# Designing a nanobody against a Frankia CdiI domain protein

The target is a CdiI immunity protein domain-containing protein from Frankia.

Target sequence: MSRWTFRRDEDQNLEVTSPPLDRNTEAAVLDFLESDVGPYSPDIARYVRRWQRVRAGELDAALGNGTVQEIEGDRVLLESLYEQWESVYFTIAEFEELLDDYAAFLDSRRRPDAEG

Starting nanobody, numbered sequentially rather than by an antibody scheme: QLQLVESGGGLVQAGGSLRLSCTASGRAKLMGWFRQGPGKEREFVASIYSKDGRTYYADSVKGRFTISRDNAKNTLYLQMNSLKSEDTAVYYCAKPYKVESEDGDDPKLFVHVWGKGTRVTVSS

The predicted pose of the binder on its target:
Amino acid sequence: MSRWTFRRDEDQNLEVTSPPLDRNTEAAVLDFLESDVGPYSPDIARYVRRWQRVRAGELDAALGNGTVQEIEGDRVLLESLYEQWESVYFTIAEFEELLDDYAAFLDSRRRPDAEG
Amino acid sequence: QLQLVESGGGLVQAGGSLRLSCTASGRAKLMGWFRQGPGKEREFVASIYSKDGRTYYADSVKGRFTISRDNAKNTLYLQMNSLKSEDTAVYYCAKPYKVESEDGDDPKLFVHVWGKGTRVTVSS
């Protein structure tokens, strides 16, 4: 069971509210989402296109400003470029659920056009 | 996380041979050798994929150098034959990644995990 949920605090820092994560995994996920994916819906869409190139074998990894994401066997390895946390494995399903749930979170924060 | 340790460098006469080794603390999909000669930028030498054993070589070493690995020992090798003075360099083991380029078209190689290097000197 690994449905990902998020919120932003008063200072607009991203937090993972579910599932419970150890400190290292939380740091890795937050660094990945904020440094390499980005805070807006077009950012996640752009990232997903890059991820599909990794899935197709065209790329060995997705690379961003702070992390590397590669497929190793049947898992995704998330690595820090700056050794800020220890590398983390996800199943491919967990990683792709993370992307889907983050995208849904970003969409849910959009206001209707009348508020825009 | 991944640590790479090279060995096997030394002084050798032109036309001679030398075998470099690199022990990795874990597995990597793609591993390779790079080198940096005096006054030059670091350049690609050879790489090998773990899954299917495909190899790639820089034109300057093709036919003379052979990359291989022992998956059971997590060890990468570079057999260097018919050495020339221009092969003098510090040789680095690396974990390159084929990643998206800035313009999003052709993939490029990116390396963030390097060994400390082993020096090869080829004398005339």
């Amino acid at each position: 069971m690994s449905r990902w949920t998020f919120r932003r605090d008063e200072d607009q820092n991203l937090e993972v509210t579910s599932p419970p994560l150890d400190r290292n995994t939380e740091a890795a996920v937050l660094d990945f989402l904020e440094s390499d994916v980005g805070p807006y819906s077009p950012d996640i869409a752009r990232y997903v296109r890059r991820w599909q190139r990794v899935r197709a074998g065209e790329l060995d990894a997705a690379l961003g400003n702070g992390t590397v994401q590669e497929i190793e066997g049947d898992r995704v390895l998330l690595e820090s470029l700056y050794e800020q946390w220890e590398s983390v494995y996800f199943t491919i399903a967990e990683f792709e659920e993370l992307l889907d749930d983050y995208a849904a979170f970003l969409d849910s924060r959009r206001r209707p056009d009348a508020e825009g | 996380q991944l640590q790479l340790v090279e060995s096997g460098g030394g002084l050798v006469q032109a036309g001679g041979s030398l075998r470099l080794s690199c022990t990795a603390s874990g597995r990597a999909k793609l591993m390779g050798w790079f080198r940096q000669g005096p006054g030059k930028e670091r350049e690609f030498v050879a790489s090998i994929y773990s899954k299917d054993g495909r190899t790639y070589y820089a034109d300057s070493v093709k036919g003379r150098f052979t990359i291989s690995r022992d998956n059971a020992k997590n060890t990468l090798y570079l057999q260097m034959n018919s050495l020339k003075s221009e092969d003098t360099a510090v040789y680095y083991c690396a974990k390159p990644y084929k990643v998206e380029s800035e313009d999003g078209d052709d993939p490029k190689l990116f390396v963030h995990v390097w060994g400390k290097g082993t020096r090869v000197t080829v004398s005339s």

Every structure and binding effect described here is computed, not measured.

## CDR3 along the target's D60 loop and R53 helix

The first candidate makes K98→L + E102→D in the binder's third complementarity-determining region, CDR3. Its predicted affinity stays about level with the start, which remains the working design. Leucine, like lysine, rests against target D60 and hydrogen-bonds to it through the backbone, atoms that both amino acids share. Position 102 has no lasting target contact either way, and binder H112 gains a hydrogen bond to target E79.

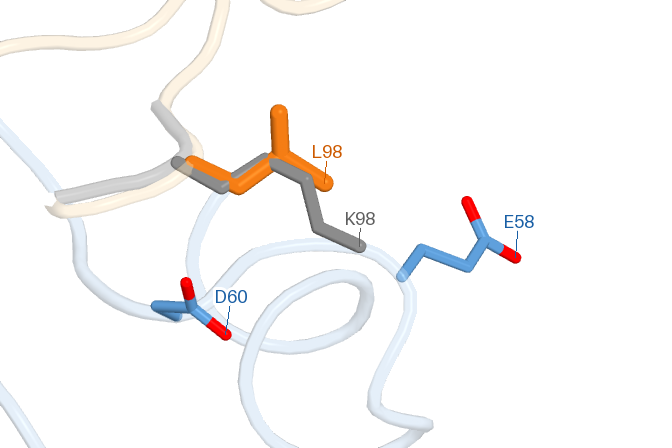
K98→L is shown near target E58 and D60, with the old side chain gray, the new one orange and target residues blue. The close-ups each come from a single predicted structure, whose polar contacts are dashed; only those that persist from model to model count as bonds in the text.

What R27→N + G104→D is predicted to do to binding is weaken it, so neither change is kept. Binder R27, in CDR1, only grazes target E72, while the G104 backbone hydrogen-bonds to R53 on a target helix. The candidate cannot be placed reliably on the target. CDR3 may need glycine's flexibility here, but either change could be responsible.

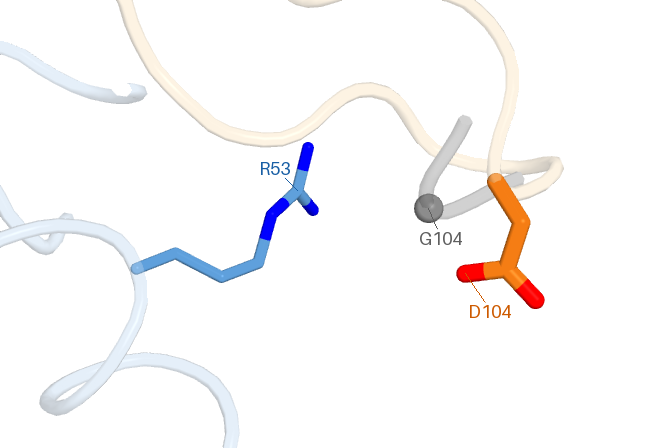
G104→D is shown beside target R53.

Computed against the working design, P96→V + Y97→V comes out positive for binding, and both changes carry forward. Binder Y97 lies against target A61, V68 and E70 and hydrogen-bonds to E79; the smaller valine settles on the target loop at D60 and A61. V96 brushes target D60, where proline had no stable contact. Binder H112 shifts from target L81 to V68 and bonds to E79, perhaps taking over part of tyrosine's role.

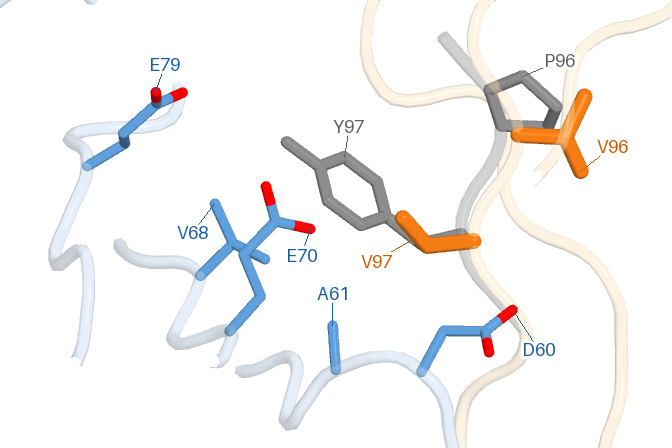
P96→V + Y97→V is shown among target D60, A61, V68, E70 and E79.

The predicted affinity of D105→Y + P107→S rises above that of the working design, which this candidate replaces. Binder D105 only skims target R53, whereas Y105 and its neighbor D106 both hydrogen-bond to it through their backbones. Serine trades proline's packing on target L59 for slight contact with R53 and L59. Because the new bonds use the main chain, a better loop shape is a plausible explanation.

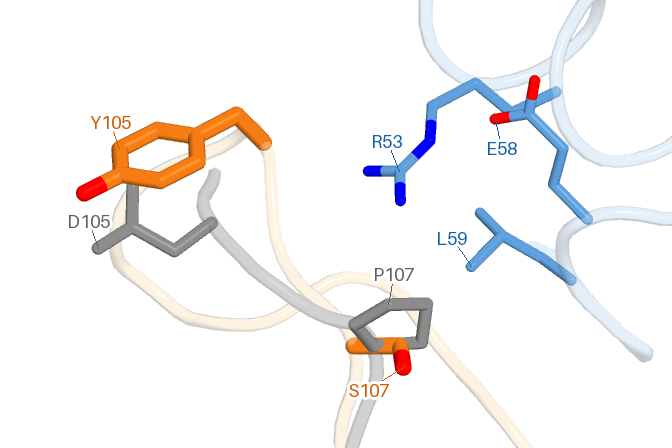
D105→Y + P107→S is shown near target R53, E58 and L59.

What K98→H + E100→D does to modelled binding is weaken it greatly, and the pair is dropped. No trustworthy placement emerges. In the working design, binder K98 holds the backbone of target D60 and A61, and E100 forms salt bridges with target R50 and R53. Aspartate keeps the charge but is a carbon shorter, so it may reach those arginines poorly. Histidine could also contribute.

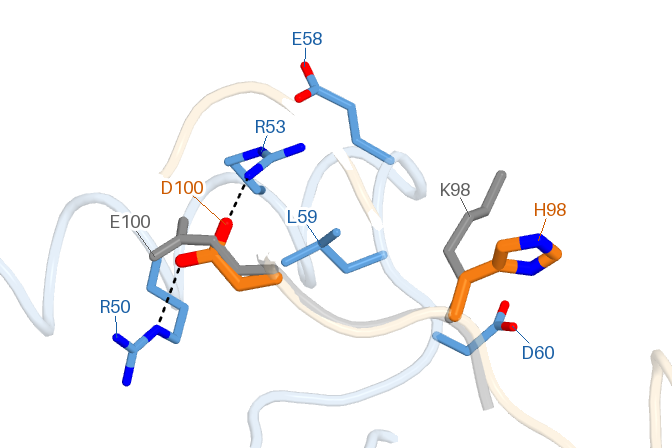
K98→H + E100→D is shown with target R50, R53, E58, L59 and D60.

For S101→G + D106→G, the computed comparison is essentially flat, and the working design stands. Neither serine nor glycine at binder position 101 engages the target steadily. G106 preserves aspartate's backbone hydrogen bond to target R53, which suggests that the acidic side chain adds little despite the nearby positive charge.

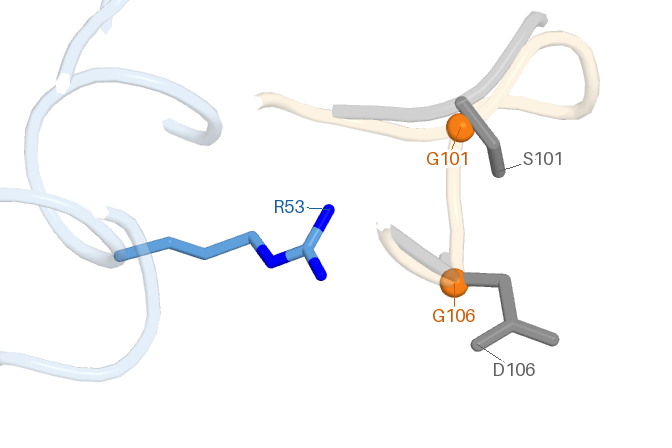
S101→G + D106→G is shown beside target R53.

## Target D60 and the nonpolar surface around L63

With L30→R + V97→L, predicted affinity climbs, and the candidate becomes the working design. Binder L30, in CDR1, has no steady partner, but the long, positive arginine forms a salt bridge with target D60. L97 covers target D60 and A61 as valine did. Elsewhere, binder K29 bonds to the backbone of target I71 and binder K95 pairs with target E79, while binder K98 and H112 lose their bonds to target A61 and E79, respectively. Better charge pairing may explain the gain, although the changes are not tested separately.

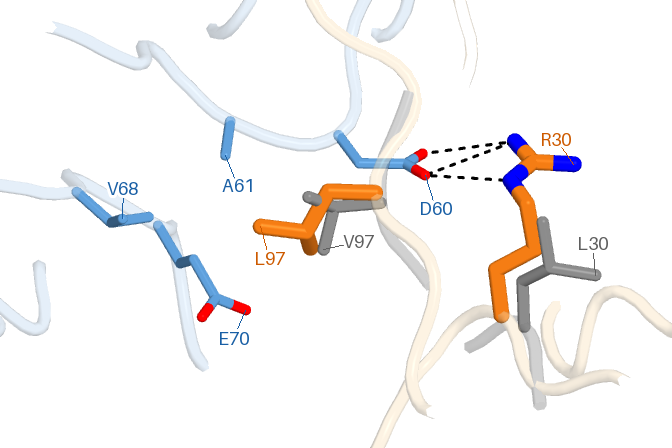
L30→R + V97→L is shown among target D60, A61, V68 and E70.

The expected effect of K98→L + V99→F is to weaken binding sharply, so it is set aside. Binder V99 fits against target A61 and L63; phenylalanine keeps only L63. Binder G104 and Y105 also release target R53, and binder K95 releases target E79. L98 retains its backbone bonds and was tolerated earlier, so suspicion falls on the bulky ring displacing CDR3.

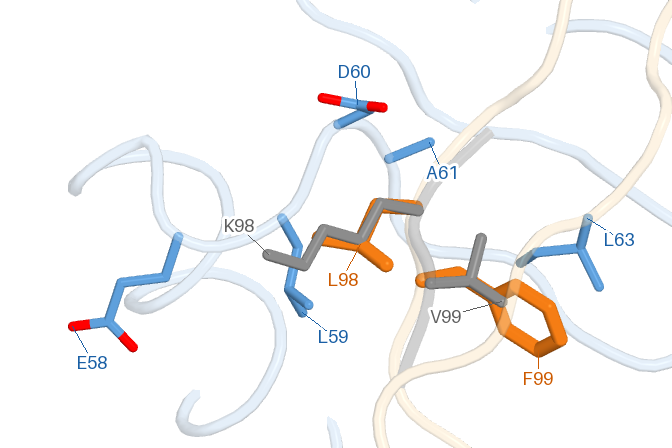
K98→L + V99→F is shown along target E58, L59, D60, A61 and L63.

Computed against the working design, R30→Y + S107→R is negative for binding and is not adopted. Binder R107 lies against target E58 and L59, making fuller contact than serine. Neutral Y30, however, only grazes target D60, and the salt bridge from binder K95 to target E79 disappears too. The lost charge pairing may outweigh the added packing.

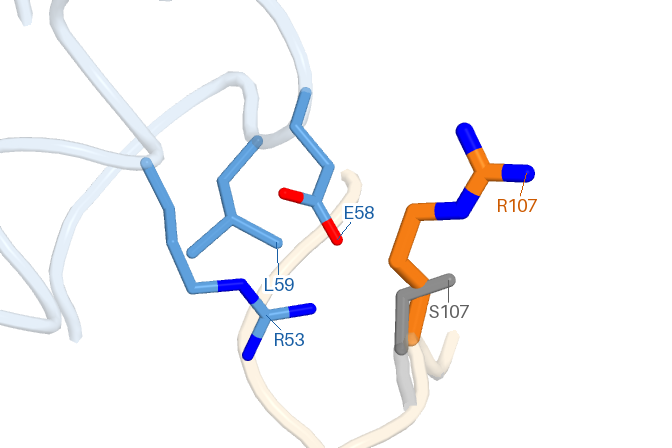
S107→R is shown near target R53, E58 and L59.

The predicted affinity of K98→L + F110→Y stays roughly level, leaving the working design in place. L98 again preserves the backbone bonds to target D60. Binder F110 spans target L63 and L81, while tyrosine contacts only L63. Binder H112 replaces K95 as the partner of target E79, and binder G104 loses its bond to target R53. An aromatic ring on L63 may be sufficient here.

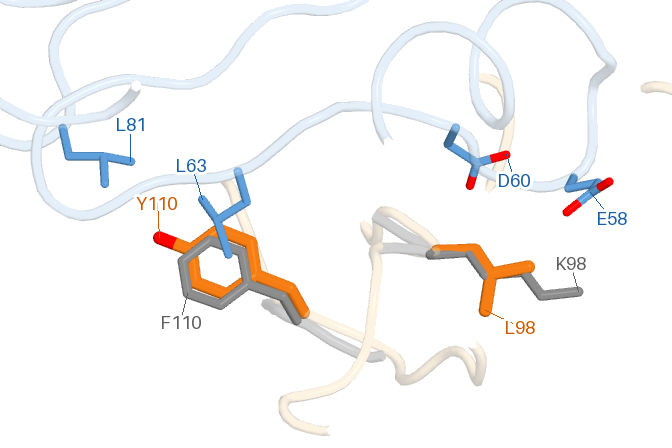
K98→L + F110→Y is shown with target E58, D60, L63 and L81.

What R30→N + F110→L does to predicted binding is weaken it severely, and it is discarded. N30 offers target D60 a hydrogen bond in place of a salt bridge, and L110 keeps target L63 but loses L81. Tyrosine also lost L81 without an evident penalty, so that contact is an unlikely sole cause. The missing charge, the missing ring or both may matter.

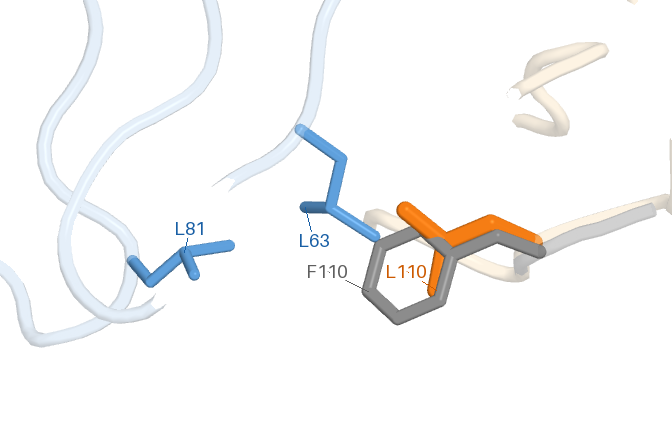
F110→L is shown beside target L63 and L81.

## The target's helical arginines and acidic strands

The modelled affinity of V99→M + E100→L sinks far below the working design, which is retained. There is no dependable structure of this candidate to inspect. Leucine cannot reproduce the salt bridges from binder E100 to target R50 and R53, and the longer methionine may fit poorly where valine meets target A61 and L63.

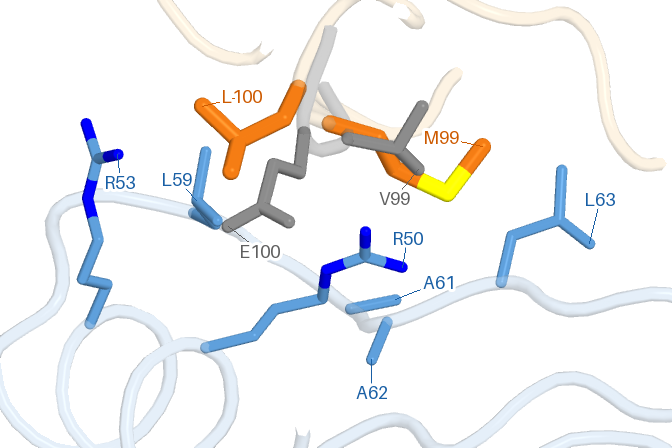
V99→M + E100→L is shown with target R50, R53, A61 and L63.

For K95→I + E100→T, the computed outcome is strongly negative, and neither change survives. Binder K95, at the base of CDR3, forms salt bridges with E70 and E79 on the target's strands; isoleucine finds no stable partner. T100 still lies against target R50 and hydrogen-bonds to R53, but lacks glutamate's charge. Binder Y105 also loses its bond to R53. Removing charge pairs at both sites probably explains the decline, though their shares are unknown.

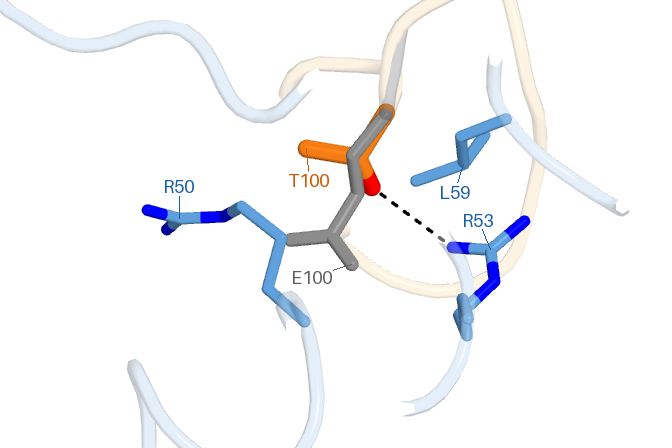
E100→T is shown near target R50, R53 and L59.

R30→L + Y105→D is expected to weaken binding, so R30 and Y105 stay. Both changes restore starting residues: leucine gives up the salt bridge to target D60, and aspartate merely brushes target R53 where tyrosine's backbone bonded to it. Placing an acid near an arginine does not guarantee a salt bridge, since the geometry must also suit.

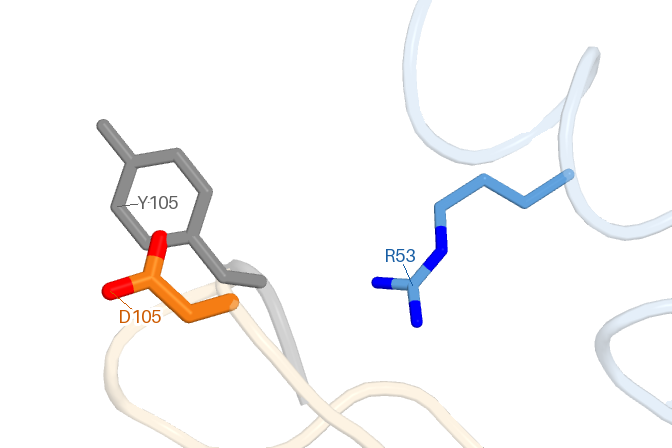
Y105→D is shown beside target R53.

## Around target A61 and the neighboring strands

With K29→R + V99→L, predicted affinity falls below the working design, and the candidate is passed over. R29 keeps lysine's hydrogen bond to the backbone of target I71 and also reaches that of D60. L99 contacts target A61 and L63 just as valine does. Binder K95 and F110 lose target E79 and L81, respectively, but those losses were tolerated earlier, so the contacts do not clearly explain this result.

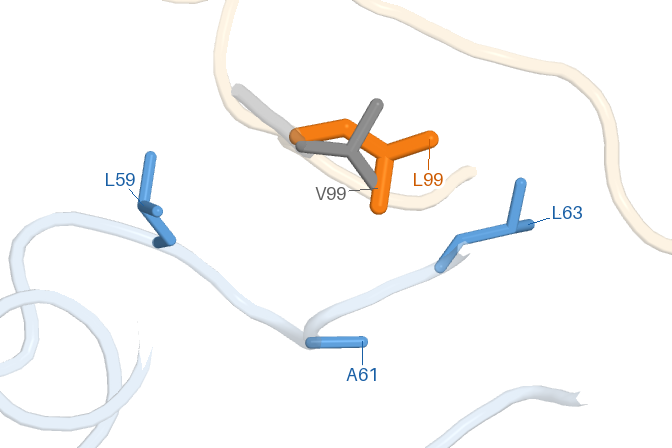
V99→L is shown against target L59, A61 and L63.

Computed against the working design, L97→Y + E100→K is heavily negative for binding and is rejected. Tyrosine extends beyond leucine's contacts, reaching target V68 and hydrogen-bonding to E70 and E79, while binder K29 replaces K95 at E70. K100 loses the salt bridges to target R50 and R53 and puts a positive charge beside R50. This reversal from attraction to repulsion is the likeliest cause.

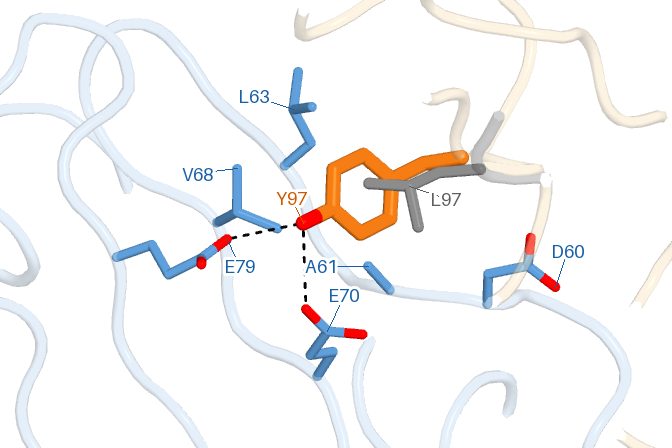
L97→Y is shown among target D60, A61, L63, V68, E70 and E79.

What L97→Y + K98→V does to predicted binding is leave it about as it is, so the working design is unchanged. Y97 again reaches target V68 and E70, and V98 keeps the backbone bonds to target D60 while adding contact with L59. Binder Q1, R27 and K29 gain polar contacts, as binder K95 loses target E70 and binder H112 loses target V68. Tyrosine's acceptability here strengthens the case against E100→K in the previous candidate.

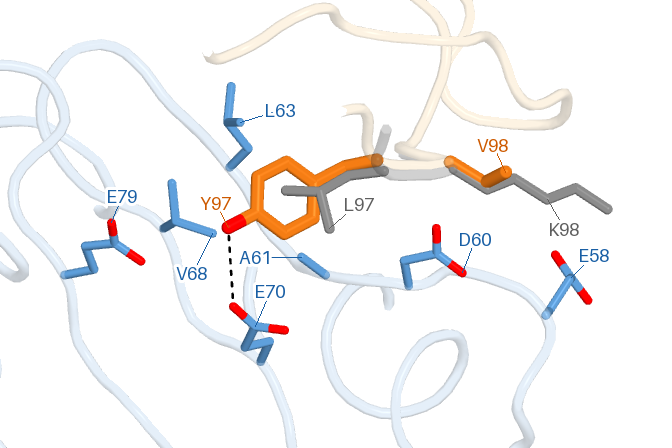
L97→Y + K98→V is shown with target D60, A61, V68, E70 and E79.

The modelled affinity of Y49→H + V99→Y drops far below the working design, and the pair is left behind. In CDR2, H49 hydrogen-bonds to target D60, which tyrosine only skimmed. Y99 keeps target L63 but loses A61, binder G104 and Y105 let go of target R53, and binder K95 parts from target E79. Phenylalanine at 99 came with the same losses, suggesting that a ring here disturbs the wider loop.

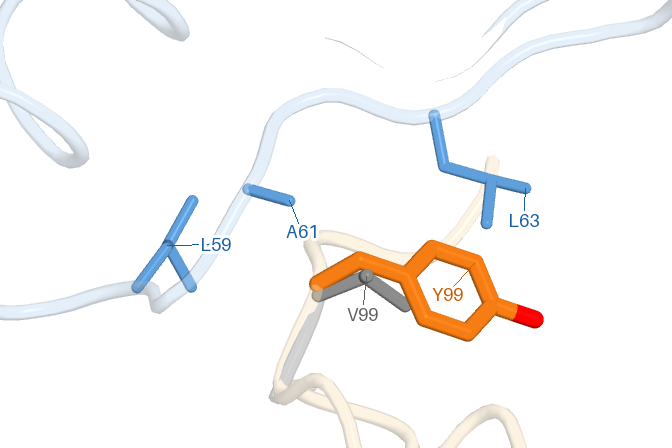
V99→Y is shown against target L59, A61 and L63.

## The whole interface

The best design carries L30→R + P96→V + Y97→L + D105→Y + P107→S. It is predicted to bind far better than the start, with moderate confidence in the modelled interface.

Final sequence: QLQLVESGGGLVQAGGSLRLSCTASGRAKRMGWFRQGPGKEREFVASIYSKDGRTYYADSVKGRFTISRDNAKNTLYLQMNSLKSEDTAVYYCAKVLKVESEDGYDSKLFVHVWGKGTRVTVSS

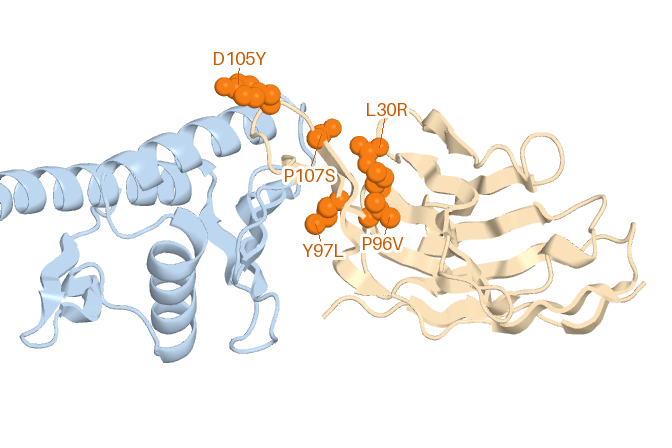
The final complex is shown with the target pale blue, the binder pale orange and the side chains that differ from the start as orange spheres.

The predictions favor a binder that matches the target's charges: glutamate at 100 for target R50 and R53, lysine at 95 for target E70 and E79, and arginine at 30 for target D60. Because changes came in pairs, these individual preferences are inferences.

For packing, they favor compact valine at 99 against target A61 and L63, and an aromatic ring at 110 on target L63. Leucine suits 97, although tyrosine appears tolerable. Binder K29 and H112 add contacts with target I71 and V68.

Binder positions 98 and 104 to 106 hydrogen-bond through their backbones, to target D60 and R53 respectively. Position 98 accepts lysine, leucine or valine and 106 accepts glycine, while G104, Y105 and S107 are best kept together.

The predictions argue against enlarging 99, shortening E100 or removing or reversing its charge, and neutralizing 30 or 95. Extra contact elsewhere is not expected to make up for those losses.